A phenylalanine on a loop is the only aromatic residue in this site on chloroplastic Protease Do-like 8, from flowering plants. The binder is a nanobody. All structures and binding outcomes here come from computational prediction, with none measured.

Target sequence: MSYACQVVRAGLNIEIAPDLIANQLNVRNGALILQVPGNSLAAKAGLLPTTRGFAGNIVLGDIIEAVDGKPVRSKADLYKALDNYNIGDEVRLKIRRGNENMELSIALEEKDS

Starting nanobody: QVQLQESGGGLVQAGGSLRLTCALSERIPNLFEDGWFRQPPGKEREFVASLAWGNGATHYTDSVKGRFTISRDNAENTLYLQMNSLKTEDTAVYYCAAEVYDLRRSGTLKTYWGQGTQVTVSS

Numbering is sequential along each chain, and all replacements are in the binder. The starting design has no reliably modelled position on the target.

## Candidate 1

Replacing alanine 97 with valine and serine 106 with tryptophan, both in CDR3, is predicted to be deleterious. Neither version docks convincingly, so contacts offer no explanation.

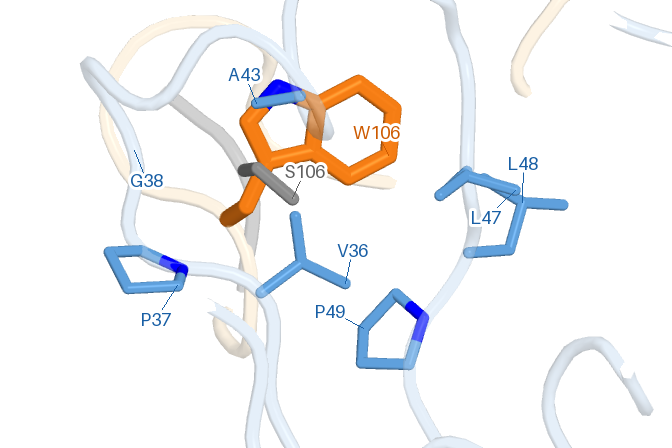
Serine 106 to tryptophan near target Val36, Ala43 and Leu48, with the old side chain gray, the new one orange and the target blue. Here and below, any dashes link polar atoms that lie close in one sampled model; the text goes by what most predictions agree on, which may be fewer bonds.

## Candidate 2

Serine 50 to alanine, in CDR2, leaves predicted binding unchanged. The binder's placement stays uncertain, and the starting design is retained.

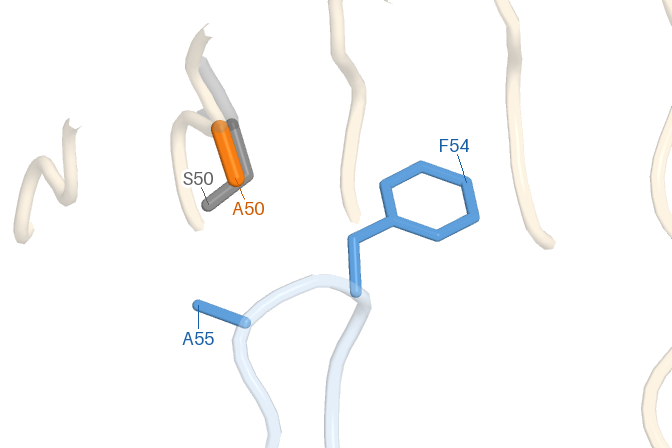
Serine 50 to alanine, with target Phe54 and Ala55.

## Candidate 3

Serine 50 to leucine has a negative predicted effect. Since alanine is tolerated, bulk may matter, but there is no dependable pose to confirm it.

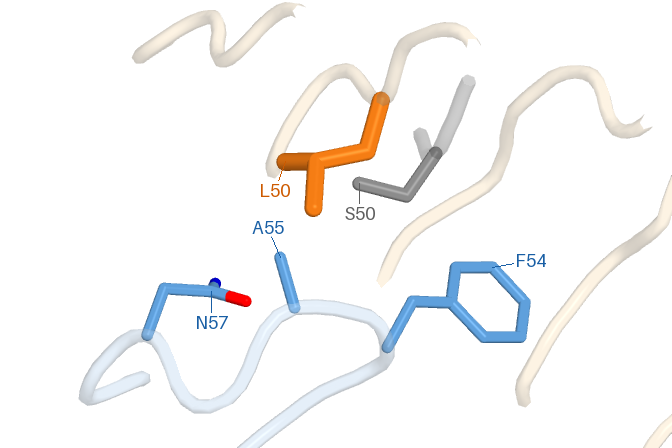
Serine 50 to leucine, with target Phe54, Ala55 and Asn57.

## Candidate 4

Glutamate 99 to leucine, in CDR3, is predicted to stabilize the complex. A well-defined pose emerges, with Leu99 against target Phe54. A hydrocarbon side chain probably suits that ring better than a carboxylate, which is costly to remove from water. This becomes the best design so far.

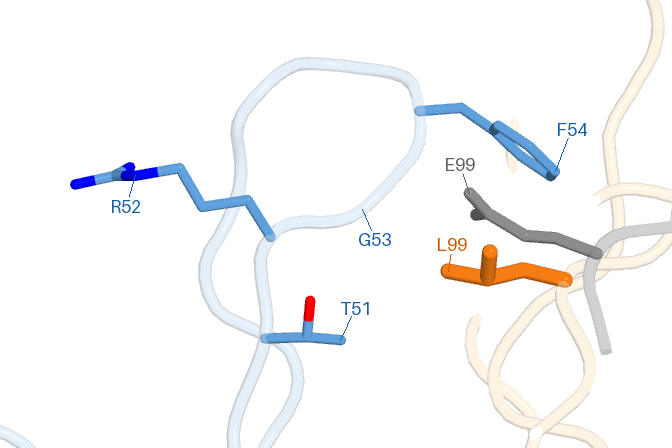
Glutamate 99 to leucine, with target Thr51 through Phe54.

## Candidate 5

With tyrosine 101 to phenylalanine and serine 106 to glycine, predicted binding is improved. Phe101 keeps the tyrosine's contacts with target Leu48 and Pro49 and adds Val36 and Ala43. Where Ser106 only grazes target Gly38 and Asn39, Gly106 forms a backbone-to-backbone hydrogen bond with Asn39.

Losing the hydroxyl may let the ring settle into the nonpolar patch, while glycine may let the loop approach more closely. Their contributions cannot be separated, and both are carried forward.

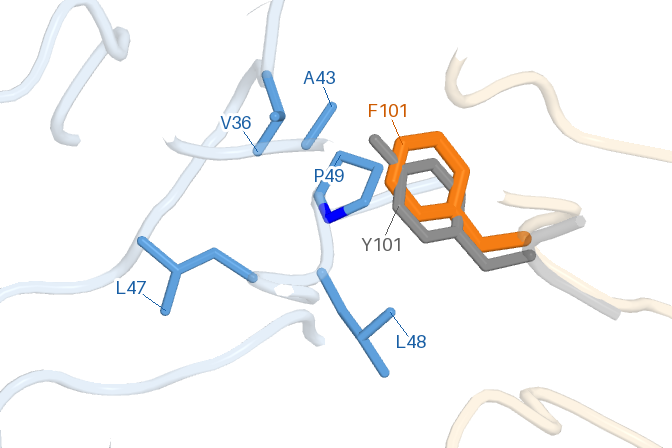
Tyrosine 101 to phenylalanine, with target Val36, Ala43, Leu48 and Pro49.

## Candidate 6

Aspartate 34 to glutamate, in CDR1, with glycine 106 to serine, reduces predicted binding. Either acid only brushes target Phe54. Ser106 gives up the backbone bond to target Asn39, and binder Leu103 loses contact with target Gly46. The contacts point toward position 106, though Glu34 may contribute. Neither replacement is kept.

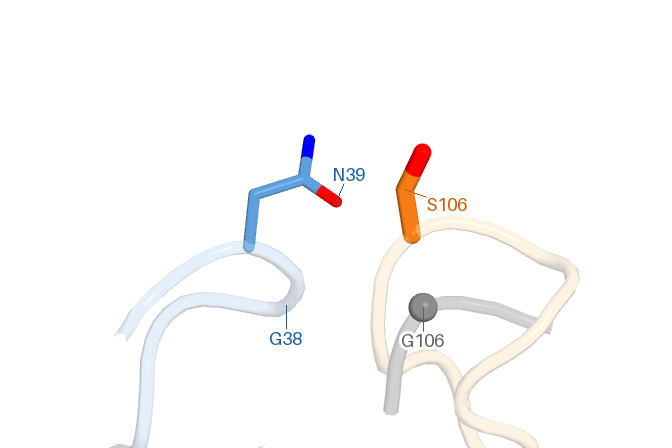
Glycine 106 to serine, with target Gly38 and Asn39.

## Candidate 7

Aspartate 34 to phenylalanine with alanine 97 to threonine is predicted to be neutral. Even a ring at 34 scarcely reaches target Phe54, while Thr97 rests against it as alanine does. Candidate 5 remains the best design so far.

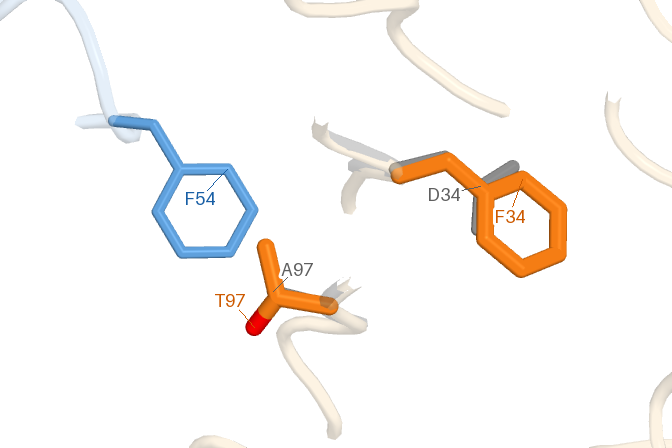
Aspartate 34 to phenylalanine and alanine 97 to threonine, with target Phe54.

## Candidate 8

Phenylalanine 32 to lysine with alanine 98 to methionine leaves predicted binding about the same. In CDR1, Phe32 lies against target Leu48, Pro49, Thr51 and Val59. Lys32 keeps the last two contacts and hydrogen-bonds to the target backbone at Pro49 and Leu60, perhaps offsetting the lost packing. Position 98 stays marginal to target Phe54, and binder Leu99 gains contact with target Gly53. The pair is not adopted.

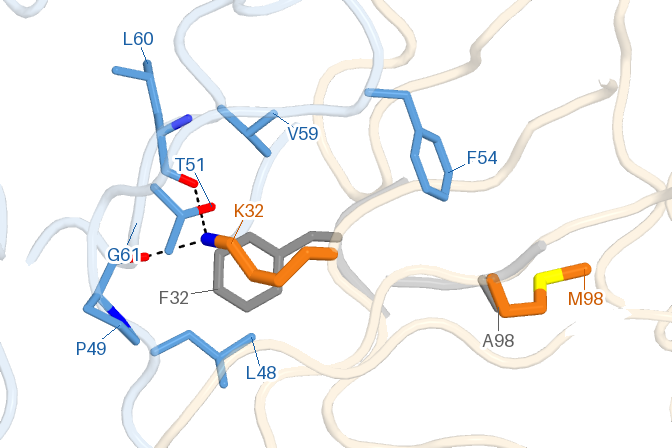
Phenylalanine 32 to lysine and alanine 98 to methionine, with target Pro49, Thr51, Phe54, Val59 and Leu60.

## Candidate 9

For aspartate 34 to alanine with serine 50 to threonine, the predicted effect is negligible. Position 34 again only skims target Phe54, and the small Thr50 preserves serine's contact with that ring. Both are set aside.

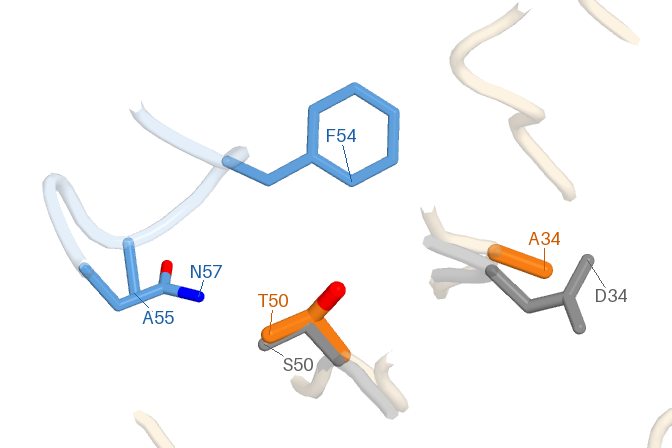
Aspartate 34 to alanine and serine 50 to threonine, with target Phe54, Ala55 and Asn57.

## Candidate 10

Tryptophan 53 to arginine with phenylalanine 101 to leucine is predicted to destabilize the complex severely. Leu101 reaches only target Leu48, giving up Val36, Ala43 and Pro49, and binder Leu103 leaves target Gly46. Neither residue at 53 contacts the target consistently, so the missing ring at 101 is the likelier cause, although an indirect effect of arginine is possible. Both are discarded.

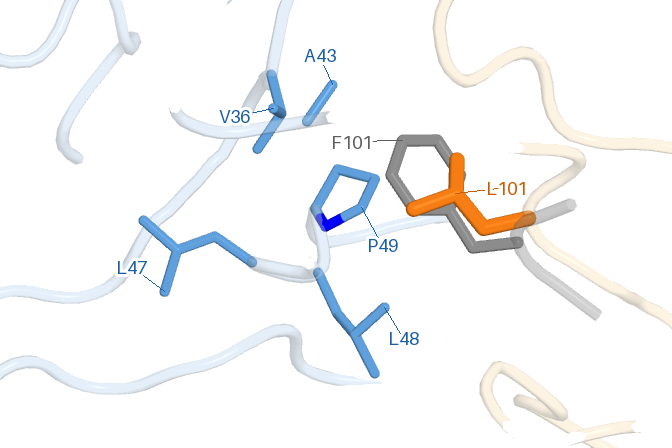
Phenylalanine 101 to leucine, with target Val36, Ala43, Leu48 and Pro49.

## Candidate 11

Aspartate 34 to isoleucine with glycine 106 to aspartate is predicted to be neutral and is not kept. Ile34 stays at the fringe of target Phe54. Asp106 trades the backbone bond for faint contact with target Gly38 and Asn39, much as serine does, so losing that bond may not by itself explain candidate 6.

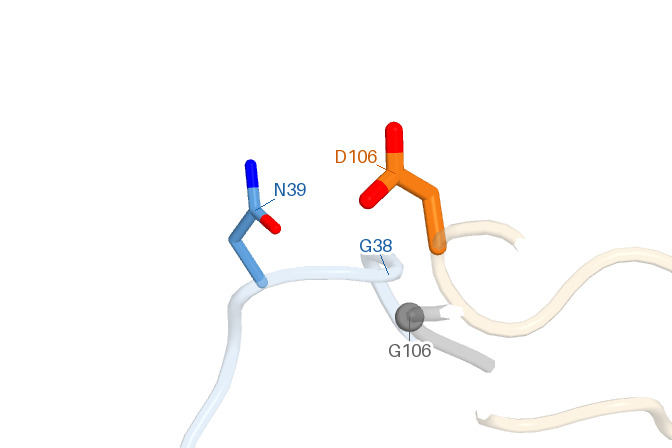
Glycine 106 to aspartate, with target Gly38 and Asn39.

## Candidate 12

With glutamate 33 to valine and glycine 106 to glutamine, predicted binding is greatly reduced, and the binder no longer docks reliably. In the best design so far, Glu33 lies along target Gly53 and Phe54 and hydrogen-bonds to Asn57 and the Phe54 backbone. Valine's short, nonpolar side chain cannot make those bonds. Since the pose survives serine or aspartate at 106, losing Glu33 is the stronger suspect, though it is not tested alone. Both replacements are dropped.

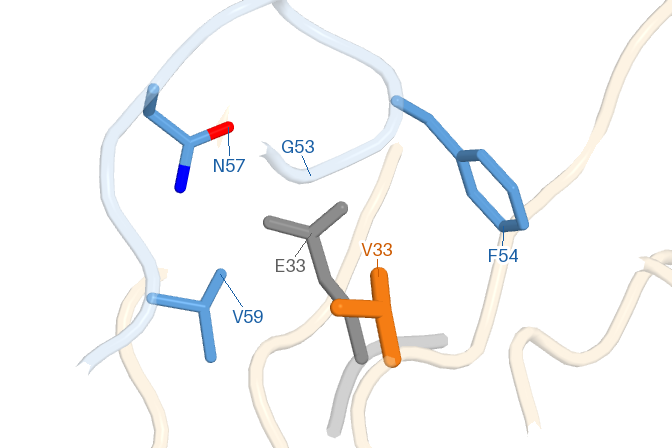
Glutamate 33 to valine, with target Gly53, Phe54, Asn57 and Val59.

## Candidate 13

Glycine 54 to tyrosine with leucine 103 to valine has no appreciable predicted effect. Binder position 54 exchanges a backbone hydrogen bond to target Asn99 for packing against Arg97 and Gly98. The shorter Val103 only grazes target Ala43 and Gly46, while binder Glu33 gains contact with target Val59. Gains and losses may cancel, and the pair is not retained.

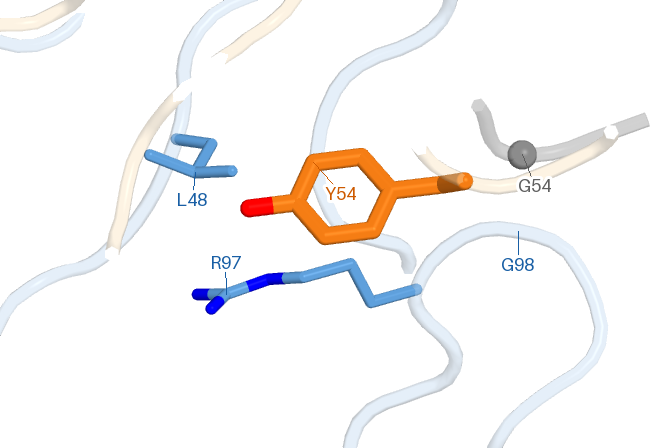
Binder glycine 54 to tyrosine, with target Leu48, Arg97 and Gly98.

## Candidate 14

Threonine 111 to lysine, in CDR3, is predicted to be deleterious. Both residues meet target Phe54, but binder Leu103 loses its contact with target Gly46. A long, charged side chain may fit poorly beside the ring and shift the loop. Threonine stays.

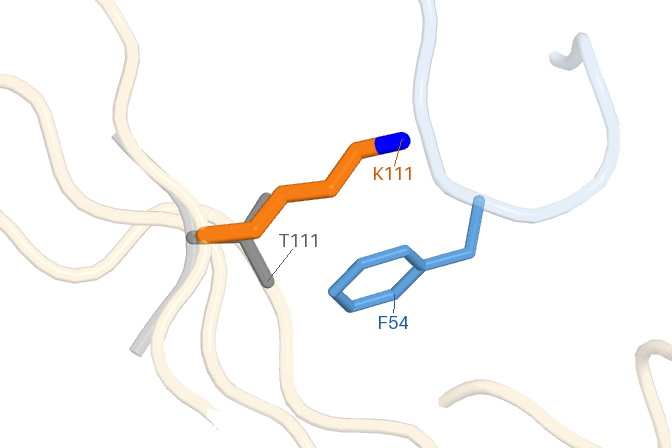
Threonine 111 to lysine, with target Phe54.

## Candidate 15

For serine 50 to proline with alanine 98 to lysine, the predicted effect is strongly negative. Position 50 still meets target Phe54 and 98 still hardly does, but framework Phe47 loses that ring and binder Leu103 loses target Gly46. Proline may distort the backbone, or lysine may be hard to accommodate. Neither goes forward.

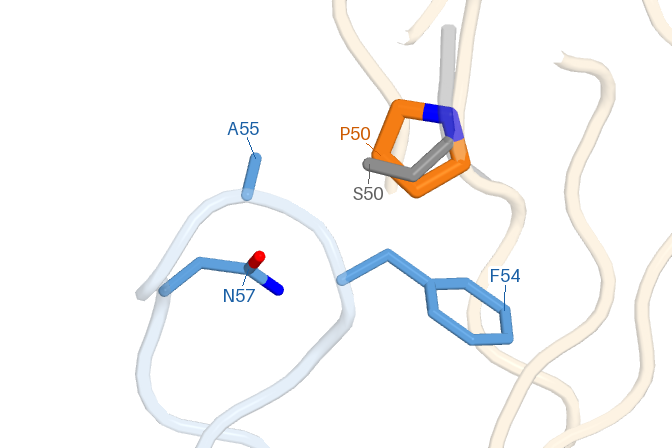
Serine 50 to proline, with target Phe54, Ala55 and Asn57.

## Candidate 16

Phenylalanine 32 to leucine with lysine 110 to tyrosine is predicted to be beneficial. Leu32 keeps target Val59 but gives up Leu48, Pro49 and Thr51. Position 110 has no lasting target contact before or after, and binder Leu103 leaves target Gly46. The contacts do not explain the gain, and they caution against blaming earlier setbacks on the Gly46 contact alone. Both replacements join the best design so far.

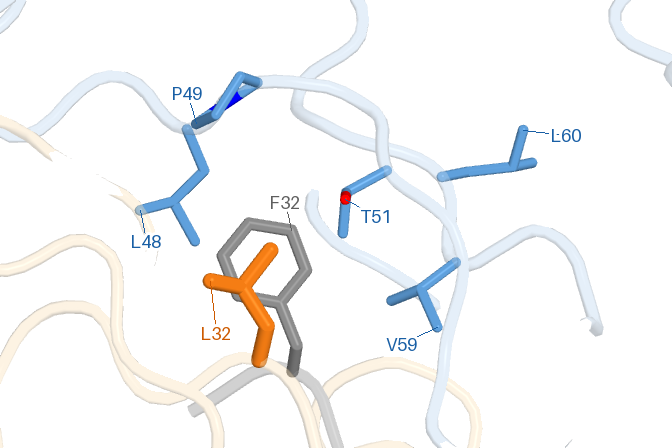
Phenylalanine 32 to leucine, with target Leu48, Pro49, Thr51 and Val59.

## Candidate 17

Leucine 109 to aspartate, in CDR3, is predicted to destabilize the complex. Packing against target Thr51 gives way to a hydrogen bond with it, and binder Leu32 shifts from target Val59 to Thr51. The new bond probably fails to repay the lost nonpolar contact and the cost of partly burying a charge. Leucine is retained.

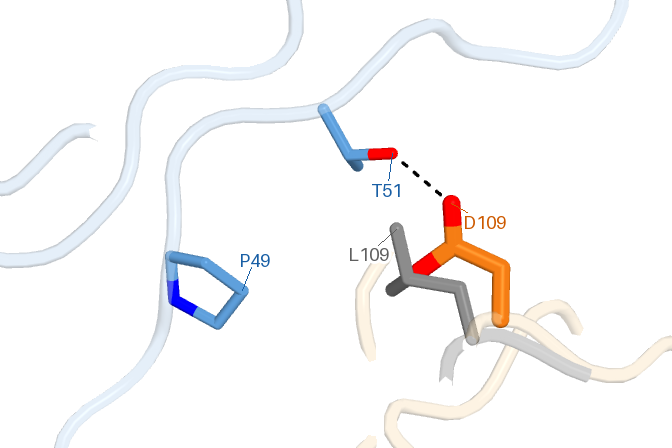
Leucine 109 to aspartate, with target Pro49 and Thr51.

## The resulting design

Candidate 16 is the best overall, with a confidently modelled interface and predicted binding far better than at the start. It carries phenylalanine 32 to leucine, glutamate 99 to leucine, tyrosine 101 to phenylalanine, serine 106 to glycine and lysine 110 to tyrosine.

Final nanobody: QVQLQESGGGLVQAGGSLRLTCALSERIPNLLEDGWFRQPPGKEREFVASLAWGNGATHYTDSVKGRFTISRDNAENTLYLQMNSLKTEDTAVYYCAALVFDLRRGGTLYTYWGQGTQVTVSS

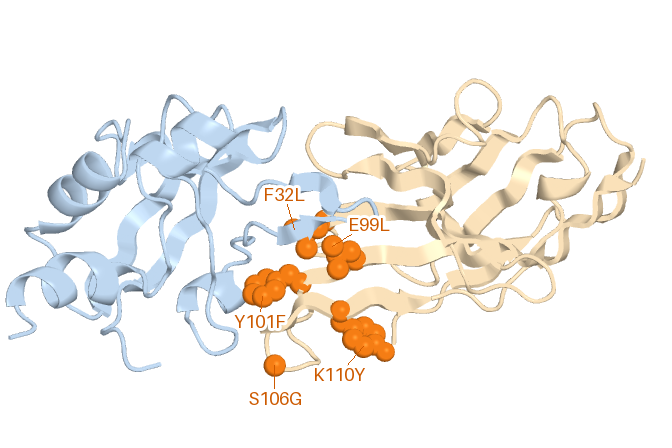
The whole complex, with the target pale blue, the binder pale orange and side chains that differ from the start as orange spheres.

## What the target wants

The predictions favor surrounding target Phe54 with uncharged side chains: binder Leu99, framework Phe37 and Phe47, and the small Ser50, Ala97 and Thr111. Of the retained replacements, only Leu99 shows a benefit in isolation. Binder Glu33 supplies hydrogen bonds to the same target loop, and His59 rests against target Ala55 and Asn57.

They also favor phenylalanine at binder position 101 over target Val36, Ala43, Leu48 and Pro49, flanked by binder Asn30 and Leu103. Leucine suits position 109 against target Thr51. Binder position 32 accepts leucine, phenylalanine or lysine near target Val59, and position 34 tolerates varied side chains without evident gain.

The predictions argue against glutamate at 99, aspartate at 109, lysine at 111 and leucine at 50. The largest losses all come from paired replacements, and they suggest keeping Glu33 and the ring at 101 and avoiding proline at 50 combined with lysine at 98.